The binder covers a patch of strands and adjoining loops on a Pentapetalae protein, the retrovirus-related Pol polyprotein from transposon TNT 1-94-like beta-barrel domain-containing protein. The sequence shown may be one domain of it.

Target: MIMPNSGNCGYAYYTSTNDGYRGVWLLDSGATDHMTFTAMDFTTTSLPRRTNIANANGVTSPVTGAGTMTSSPKLQLHNTLFVSSLSHKLLSVSQVTSDLNCIVLMYPTFCLLQDILTKEIIGCGTKRGGLYYMEDLSVG

Starting binder: KIRIEDLLSMTYDELKEFAKDNDLESYEDEDNLYIVFEIPDSDLEEDGEDDDDIVFVLFIFNKKTGRYKFFPFRRQ

In silico complex, binder last:
Amino acid sequence: MIMPNSGNCGYAYYTSTNDGYRGVWLLDSGATDHMTFTAMDFTTTSLPRRTNIANANGVTSPVTGAGTMTSSPKLQLHNTLFVSSLSHKLLSVSQVTSDLNCIVLMYPTFCLLQDILTKEIIGCGTKRGGLYYMEDLSVG
Amino acid sequence: KIRIEDLLSMTYDELKEFAKDNDLESYEDEDNLYIVFEIPDSDLEEDGEDDDDIVFVLFIFNKKTGRYKFFPFRRQ
């Protein structure tokens, strides 16, 4: 029913999609933590804060690692969980807004991560198939 | 049709008129003007790896600094 608020089990609303976007981060407002299926995303490793992740279907998956993923100097995803059974990488709205002190702005075709104090855009994504995906930023 | 380098030379007022004249998706908040448009992948890089012909571009103009950023998003 309602999740316990203890730290051992994280949650995600992620559902499997059959598209070519495995390499991008799906914005997931139901995710308690950032999650990836590949350790190659990590620039550094750390001890995970969770042992399992439960999805919306009640299926649990083990957490076997954690680390920091760095997309840019201003977009670092600390405490990202390694969950090898995921089919997509998940960016947690809750974690990203708290850790980066940013808001998420959702427009009909794109979304933004914006620093609350400076108003700088530190990340962006696009809507595809009804879902928002964050991508690596290119130098522009 | 639309080339990114054309927008780099525009002022804020010119960008707003450009978006309006070309019926481009655009938004604005206190700090930024946002414009979304499509370009061929070949215009962005010669050796595009994904073979998609169309790239969505989010162009962001900071009204306070006059700086811009843009982000290409490839679709398949």
């Amino acid at each position: 029913m309602i999740m316990p608020n203890s730290g051992n089990c994280g949650y995600a609303y992620y559902t499997s999609t059959n598209d070519g976007y495995r390499g991008v981060w799906l914005l997931d407002s139901g995710a308690t933590d950032h999650m990836t299926f590949t350790a190659m995303d990590f620039t550094t490793t750390s001890l995970p804060r969770r042992t399992n992740i439960a999805n919306a279907n009640g299926v649990t998956s083990p957490v076997t690692g954690a680390g920091t993923m760095t997309s840019s100097p201003k977009l670092q995803l600390h405490n990202t969980l390694f969950v090898s059974s995921l089919s997509h990488k998940l960016l947690s709205v809750s974690q990203v807004t708290s850790d980066l002190n940013c808001i998420v702005l959702m427009y009909p075709t794109f979304c933004l991560l914006q620093d609350i104090l400076t108003k700088e855009i530190i990340g962006c994504g696009t809507k595809r198939g009804g879902l928002y995906y964050m991508e690596d930023l290119s130098v522009g | 049709k639309i080339r990114i380098e054309d927008l780099l030379s525009m002022t804020y007022d010119e960008l707003k008129e450009f978006a309006k004249d070309n019926d481009l998706e655009s938004y604005e908040d206190e700090d930024n003007l946002y414009i979304v448009f499509e370009i061929p992948d070949s215009d962005l890089e010669e050796d595009g790896e994904d073979d998609d012909d169309i790239v969505f571009v989010l162009f962001i103009f900071n009204k306070k600094t006059g700086r811009y950023k843009f982000f290409p998003f490839r679709r398949q």

The binder has 76 residues and carries all the mutations; residues numbered above 100 belong to the target. The patch centres on Tyr107, Phe110, Leu112, Ile121 and Cys124, with Lys119, Glu120, Thr126 and Glu135 along a more polar rim. The binder meets it mainly through four strands. All structures and effects on binding are computed rather than measured. Each mutant is built on, and compared with, the best design so far, called the incumbent.

The mutant combining Y27F, Y34E and F73L is predicted to impair binding. In the starting design, Tyr27 (strand 1) and Tyr34 (strand 2) both lie against Phe110, while Phe73 (strand 4) covers Cys124 to Thr126 and Glu135. The mutant cannot be placed reliably on the target. A carboxylate beside Phe110 and Leu112 is a plausible liability, but the three effects are not separable.

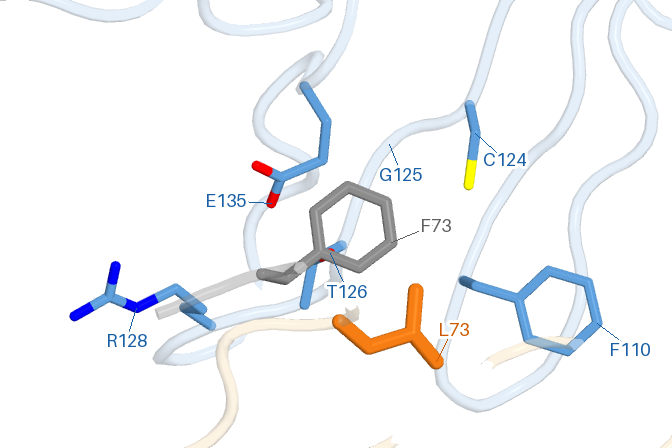
F73L near target Cys124, Thr126 and Glu135, with the old side chain gray, the new one orange and target residues blue. Only one of the repeated predictions is pictured each time, with dashes for its possible hydrogen bonds; some don't hold up in repeat predictions, and the text doesn't count them.

With L58V, in strand 3, predicted affinity increases. Valine keeps the leucine's contacts with Phe110 and Cys124, and binder Phe71 now reaches Ile121. The shorter, strand-favoring side chain may let the surfaces settle closer together. This mutant becomes the incumbent.

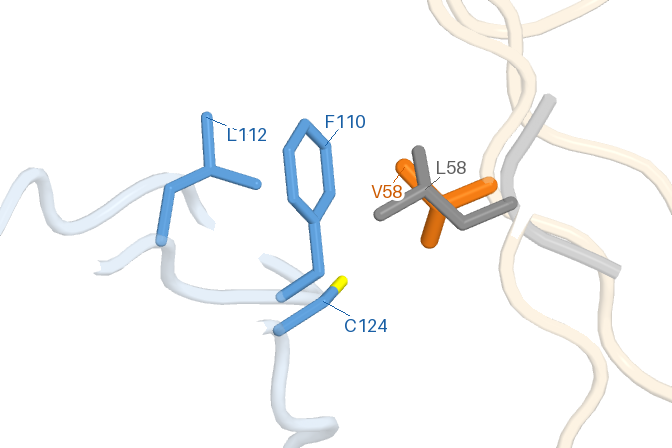
L58V beside target Phe110, Leu112 and Cys124.

N32Y, in strand 2, is predicted to improve binding and is carried forward. Asparagine only grazes Gln114, Lys119 and Ile121, whereas tyrosine hydrogen-bonds to the Lys119 backbone and rests against Ile121. A ring with a polar tip appears to suit a loop that offers both nonpolar surface and accessible backbone.

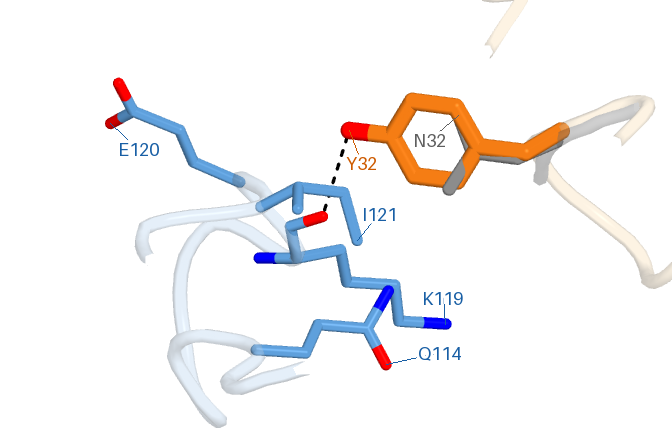
N32Y with target Gln114, Lys119, Glu120 and Ile121.

I39V is predicted to be harmless, though no improvement, and is not kept. Neither side chain at this strand 2 position makes lasting contact with the target, so trimming a methyl group probably goes unnoticed.

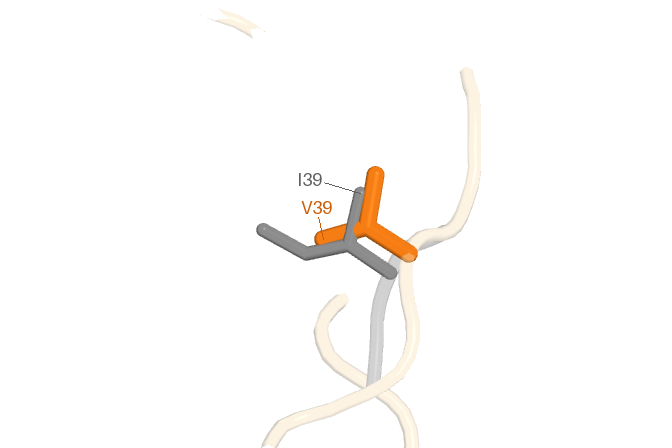
I39V, with no target residue near enough to draw.

Together, L8R, D41Y and K69Q outperform the incumbent in silico, and all three are retained. Position 8, in helix 1, and position 41, in a loop, do not engage the target before or after. In strand 4, Lys69 has a salt bridge to Glu120 and a hydrogen bond to the Ile121 backbone, while glutamine merely brushes Ile121. These losses do not explain the gain, and no single mutation can be credited.

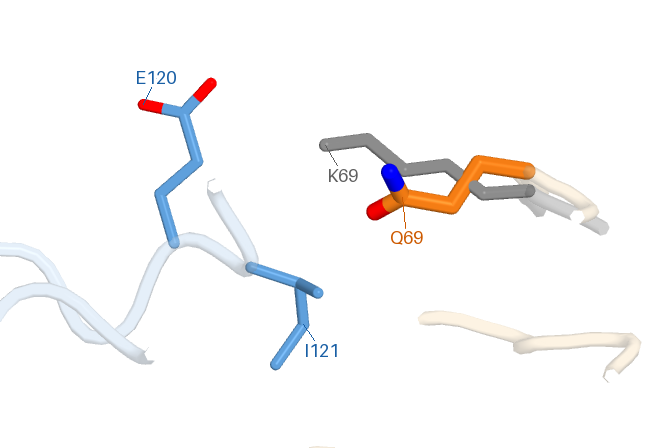
K69Q next to target Glu120 and Ile121.

Y27W, F56H and F73I are jointly predicted to impair binding severely. In the incumbent, Tyr27 covers Tyr107, Pro108 and Phe110, Phe56 (strand 3) touches Thr109 and Thr126, and Phe73 also lies on Thr126. No dependable binding geometry emerges for the mutant, perhaps because three interface rings are reshaped or removed at once.

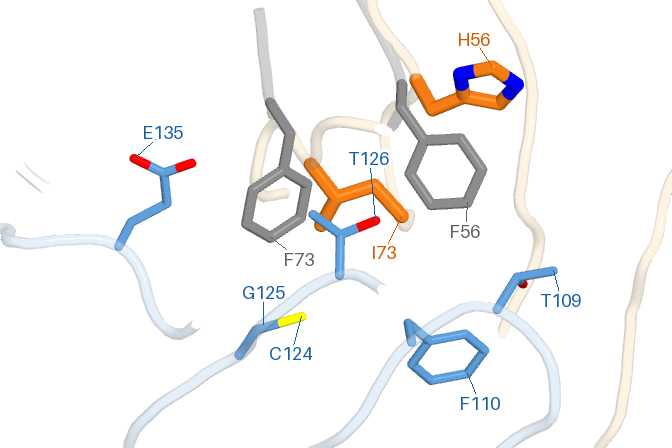
F73I and F56H, overlaid on the incumbent's pose, near target Thr109, Cys124 and Thr126.

With D31N, F56L and F73Y, predicted affinity decreases sharply. Asn31, in a loop, sits more firmly against Lys119 than aspartate does. Leu56 keeps Thr126 but loses Thr109, and Tyr73 retains the phenylalanine's contacts while adding a hydrogen bond to the Cys124 backbone. Reduced coverage at 56 or the cost of burying a hydroxyl at 73 could outweigh that bond.

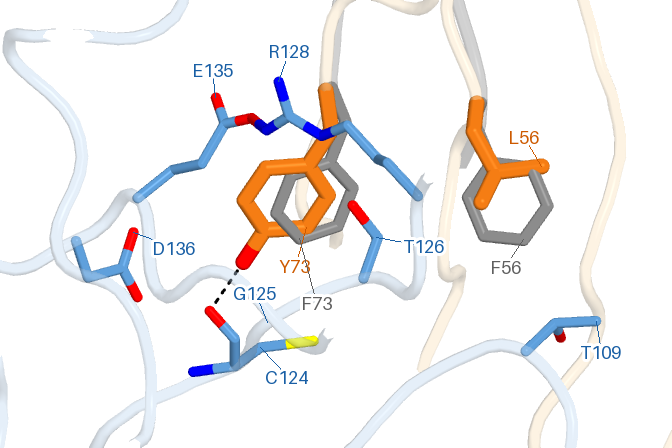
F73Y and F56L around target Thr109, Cys124, Thr126 and Glu135.

The combination Y27R, D31Y and Y34F comes out far behind in the prediction. Tyr31 leans on Lys119, and Phe34 preserves the tyrosine's contacts with Tyr107, Phe110 and Leu112. Arg27 still reaches Tyr107 and Pro108 but gives up Phe110. Replacing a ring with a charge on this nonpolar surface is a likely cause, although it is not tested alone.

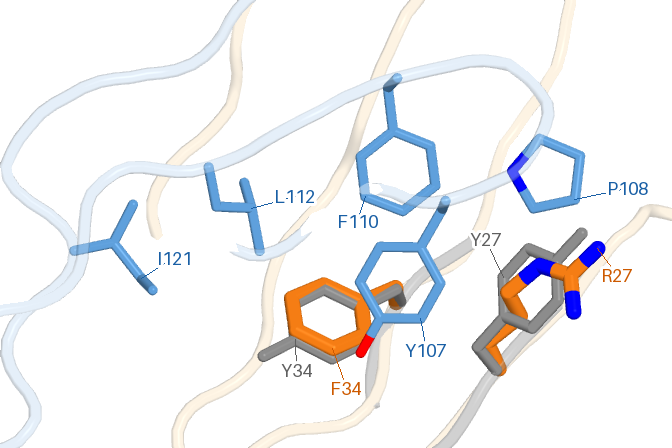
Y34F and Y27R facing target Tyr107, Pro108, Phe110 and Leu112.

F71Y, in strand 4, leaves predicted affinity about unchanged and is not adopted. The ring stays on Cys124 and trades Ile121 for Gly123 and Leu137, apparently an even exchange.

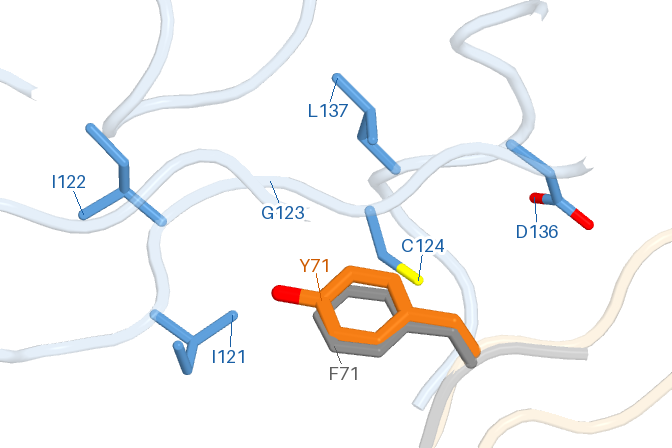
F71Y among target Ile121, Gly123, Cys124 and Leu137.

E25D is predicted to be neutral, so the incumbent stands. Glu25, in a loop, touches and hydrogen-bonds to Thr109, and the shorter aspartate loses both interactions. This peripheral bond seems to add little, as is common where water can substitute for a partner.

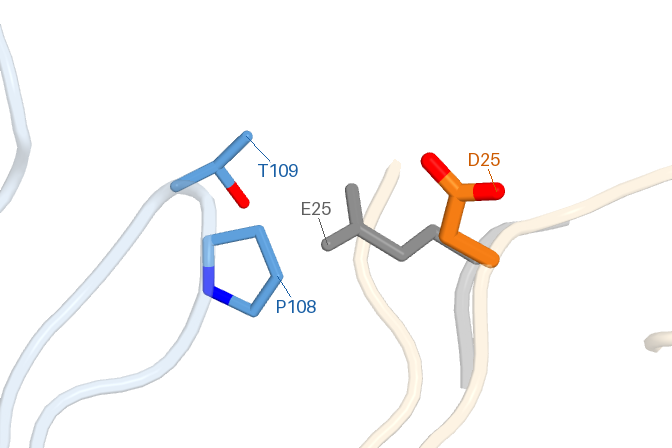
E25D near target Pro108 and Thr109.

The Y32W, V58I and F71Y mutant underperforms in silico by a wide margin. Trp32 keeps the Lys119 backbone bond and Ile121 contact and adds Glu120. Ile58 meets the same residues as valine, while Tyr71 retains only Cys124. Since F71Y alone is neutral, extra bulk at 32 or 58, or an unfavorable interplay among the three, may be responsible.

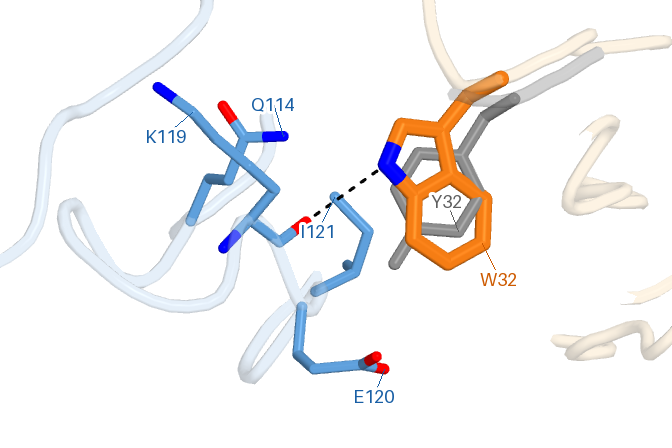
Y32W beside target Lys119, Glu120 and Ile121.

E25D, Y27F and Y34H together are predicted to be harmful. Asp25 again lets go of Thr109, and Phe27 keeps all the tyrosine's partners. His34 holds Phe110 and Leu112 but loses Tyr107. With E25D neutral alone, the smaller, more polar ring at 34 is the likelier culprit, though the missing hydroxyl at 27 may also matter.

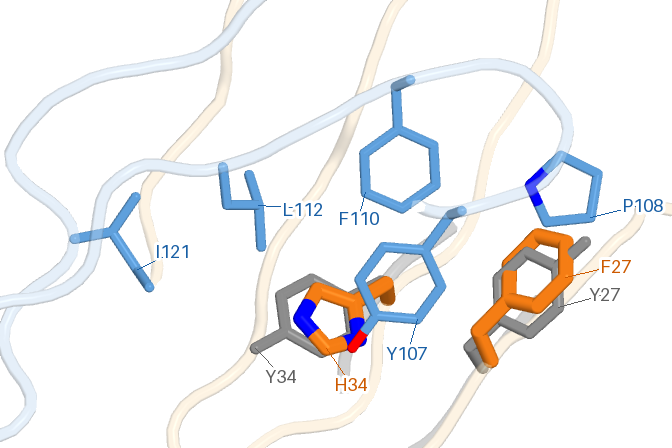
Y34H and Y27F against target Tyr107, Phe110 and Leu112.

For Y32M, F56Q and F73W, predicted affinity decreases steeply. Met32 touches Lys119 but forfeits the backbone bond and Ile121, and Gln56 replaces its nonpolar contacts with a hydrogen bond to Thr126. Trp73 keeps Thr126 and Glu135 but leaves Cys124 and Gly125. The binder shifts on the target, and a new contact between Gln69 and Ile121 evidently does not compensate.

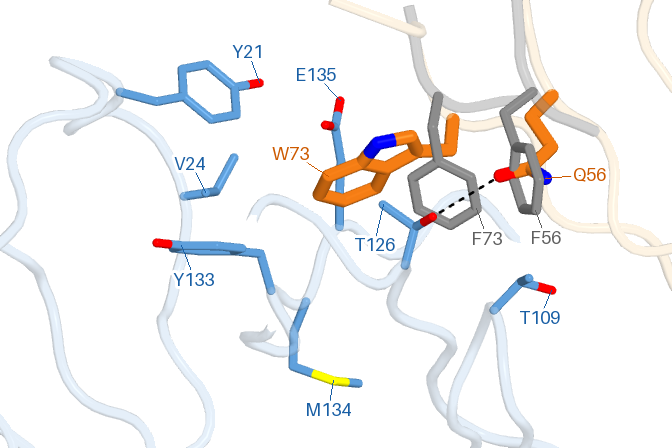
F73W and F56Q near target Thr109, Thr126 and Glu135.

F71H comes out level in the prediction and is not kept. Histidine stays on Cys124 and releases Ile121, which binder Gln69 now contacts. As with tyrosine, the position appears to tolerate a more polar ring.

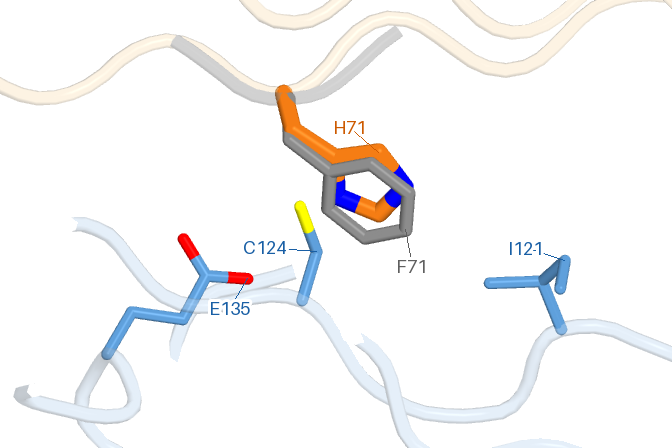
F71H with target Ile121, Cys124 and Glu135.

Y34R is predicted to impair binding strongly. Arginine keeps the contacts with Tyr107, Phe110 and Leu112 and adds a hydrogen bond to Tyr107. Elsewhere, binder Asp31 forms a salt bridge with Lys119 and Ile60 reaches Leu112. The added contacts thus do not explain the result; the probable cost lies in placing a flexible, charged group among hydrophobic residues in place of a flat ring.

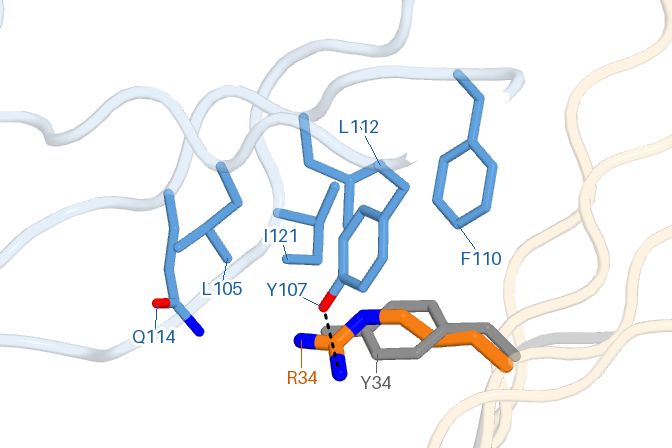
Y34R amid target Tyr107, Phe110 and Leu112.

V58F falls far behind in the prediction. Valine fits against Phe110 and Cys124, but with phenylalanine the binder's placement becomes uncertain. Together with the advantage of valine over leucine, this suggests a space too tight for large side chains.

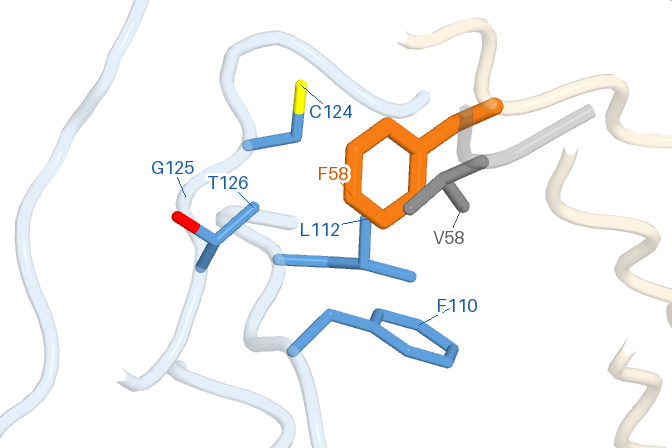
V58F by target Phe110, Leu112 and Cys124.

The mutant carrying I39T, Q69K and F73L underperforms in silico. Thr39 stays clear of the target, and Lys69 recovers its bond to the Ile121 backbone but not the salt bridge. Leu73 touches Phe110 and Thr126, abandoning Cys124, Gly125 and Glu135. Binder Arg74 gains backbone hydrogen bonds to Thr126 and Glu135, while Phe56 loses Thr126 and Val58 loses Cys124. Weaker central packing may outweigh the new polar bonds.

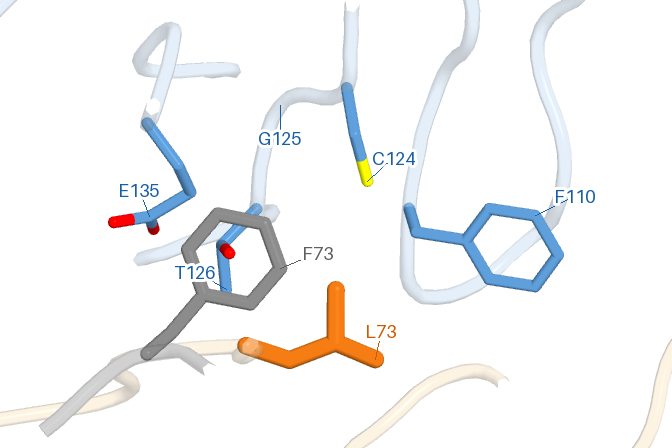
F73L, in the triple mutant, near target Phe110, Cys124 and Thr126.

F73L alone is also predicted to be harmful. Leucine touches the same residues as phenylalanine, Cys124 to Thr126 and Glu135, so the difference presumably lies in fit: a flat ring can cover the backbone exposed at Gly125 better than a branched chain. This loss may contribute to both triple mutants containing F73L.

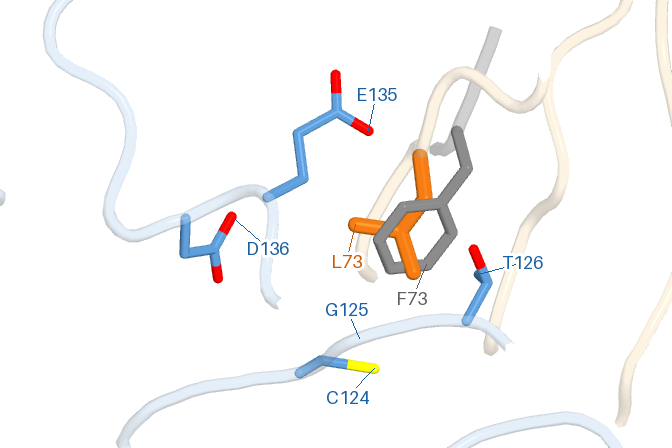
F73L alone over target Cys124, Gly125, Thr126 and Glu135.

The best design overall carries L8R, N32Y, D41Y, L58V and K69Q. It comes out far ahead of the start in the prediction, and its interface is modelled with confidence.

Final binder: KIRIEDLRSMTYDELKEFAKDNDLESYEDEDYLYIVFEIPYSDLEEDGEDDDDIVFVVFIFNKKTGRYQFFPFRRQ

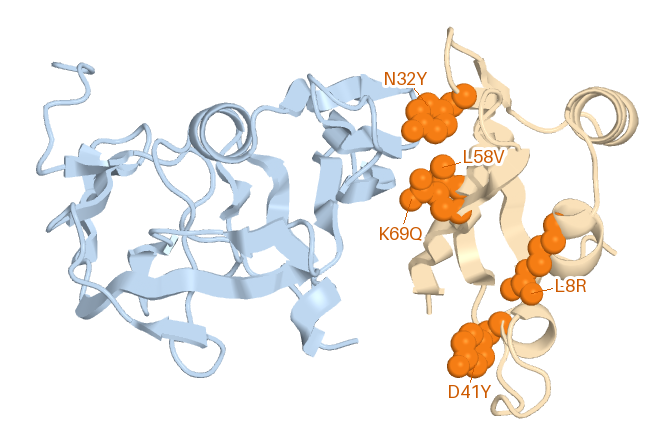
The final complex, with the target pale blue, the binder pale orange and side chains that differ from the start as orange spheres.

For this target, the predictions favor a hydrophobic strand face with a compact residue at its centre and aromatic rings around it. Single mutations support valine at binder position 58 against Phe110 and Cys124, tyrosine at 32 for the Lys119 backbone and Ile121, tyrosine over arginine at 34, and phenylalanine over leucine at 73. Tyr27 and Phe56 also seem worth keeping, although they are changed only in combinations. Val36 and Ile60 add nonpolar contacts with Phe110 and Ile121 but are never varied.

Position 71 accepts phenylalanine, tyrosine or histidine, and neither the Glu25 hydrogen bond nor the Lys69 salt bridge appears necessary. The predictions disfavor bulk at 58, charge against the Tyr107, Phe110 and Leu112 cluster, and giving up well-fitted rings for additional polar contacts.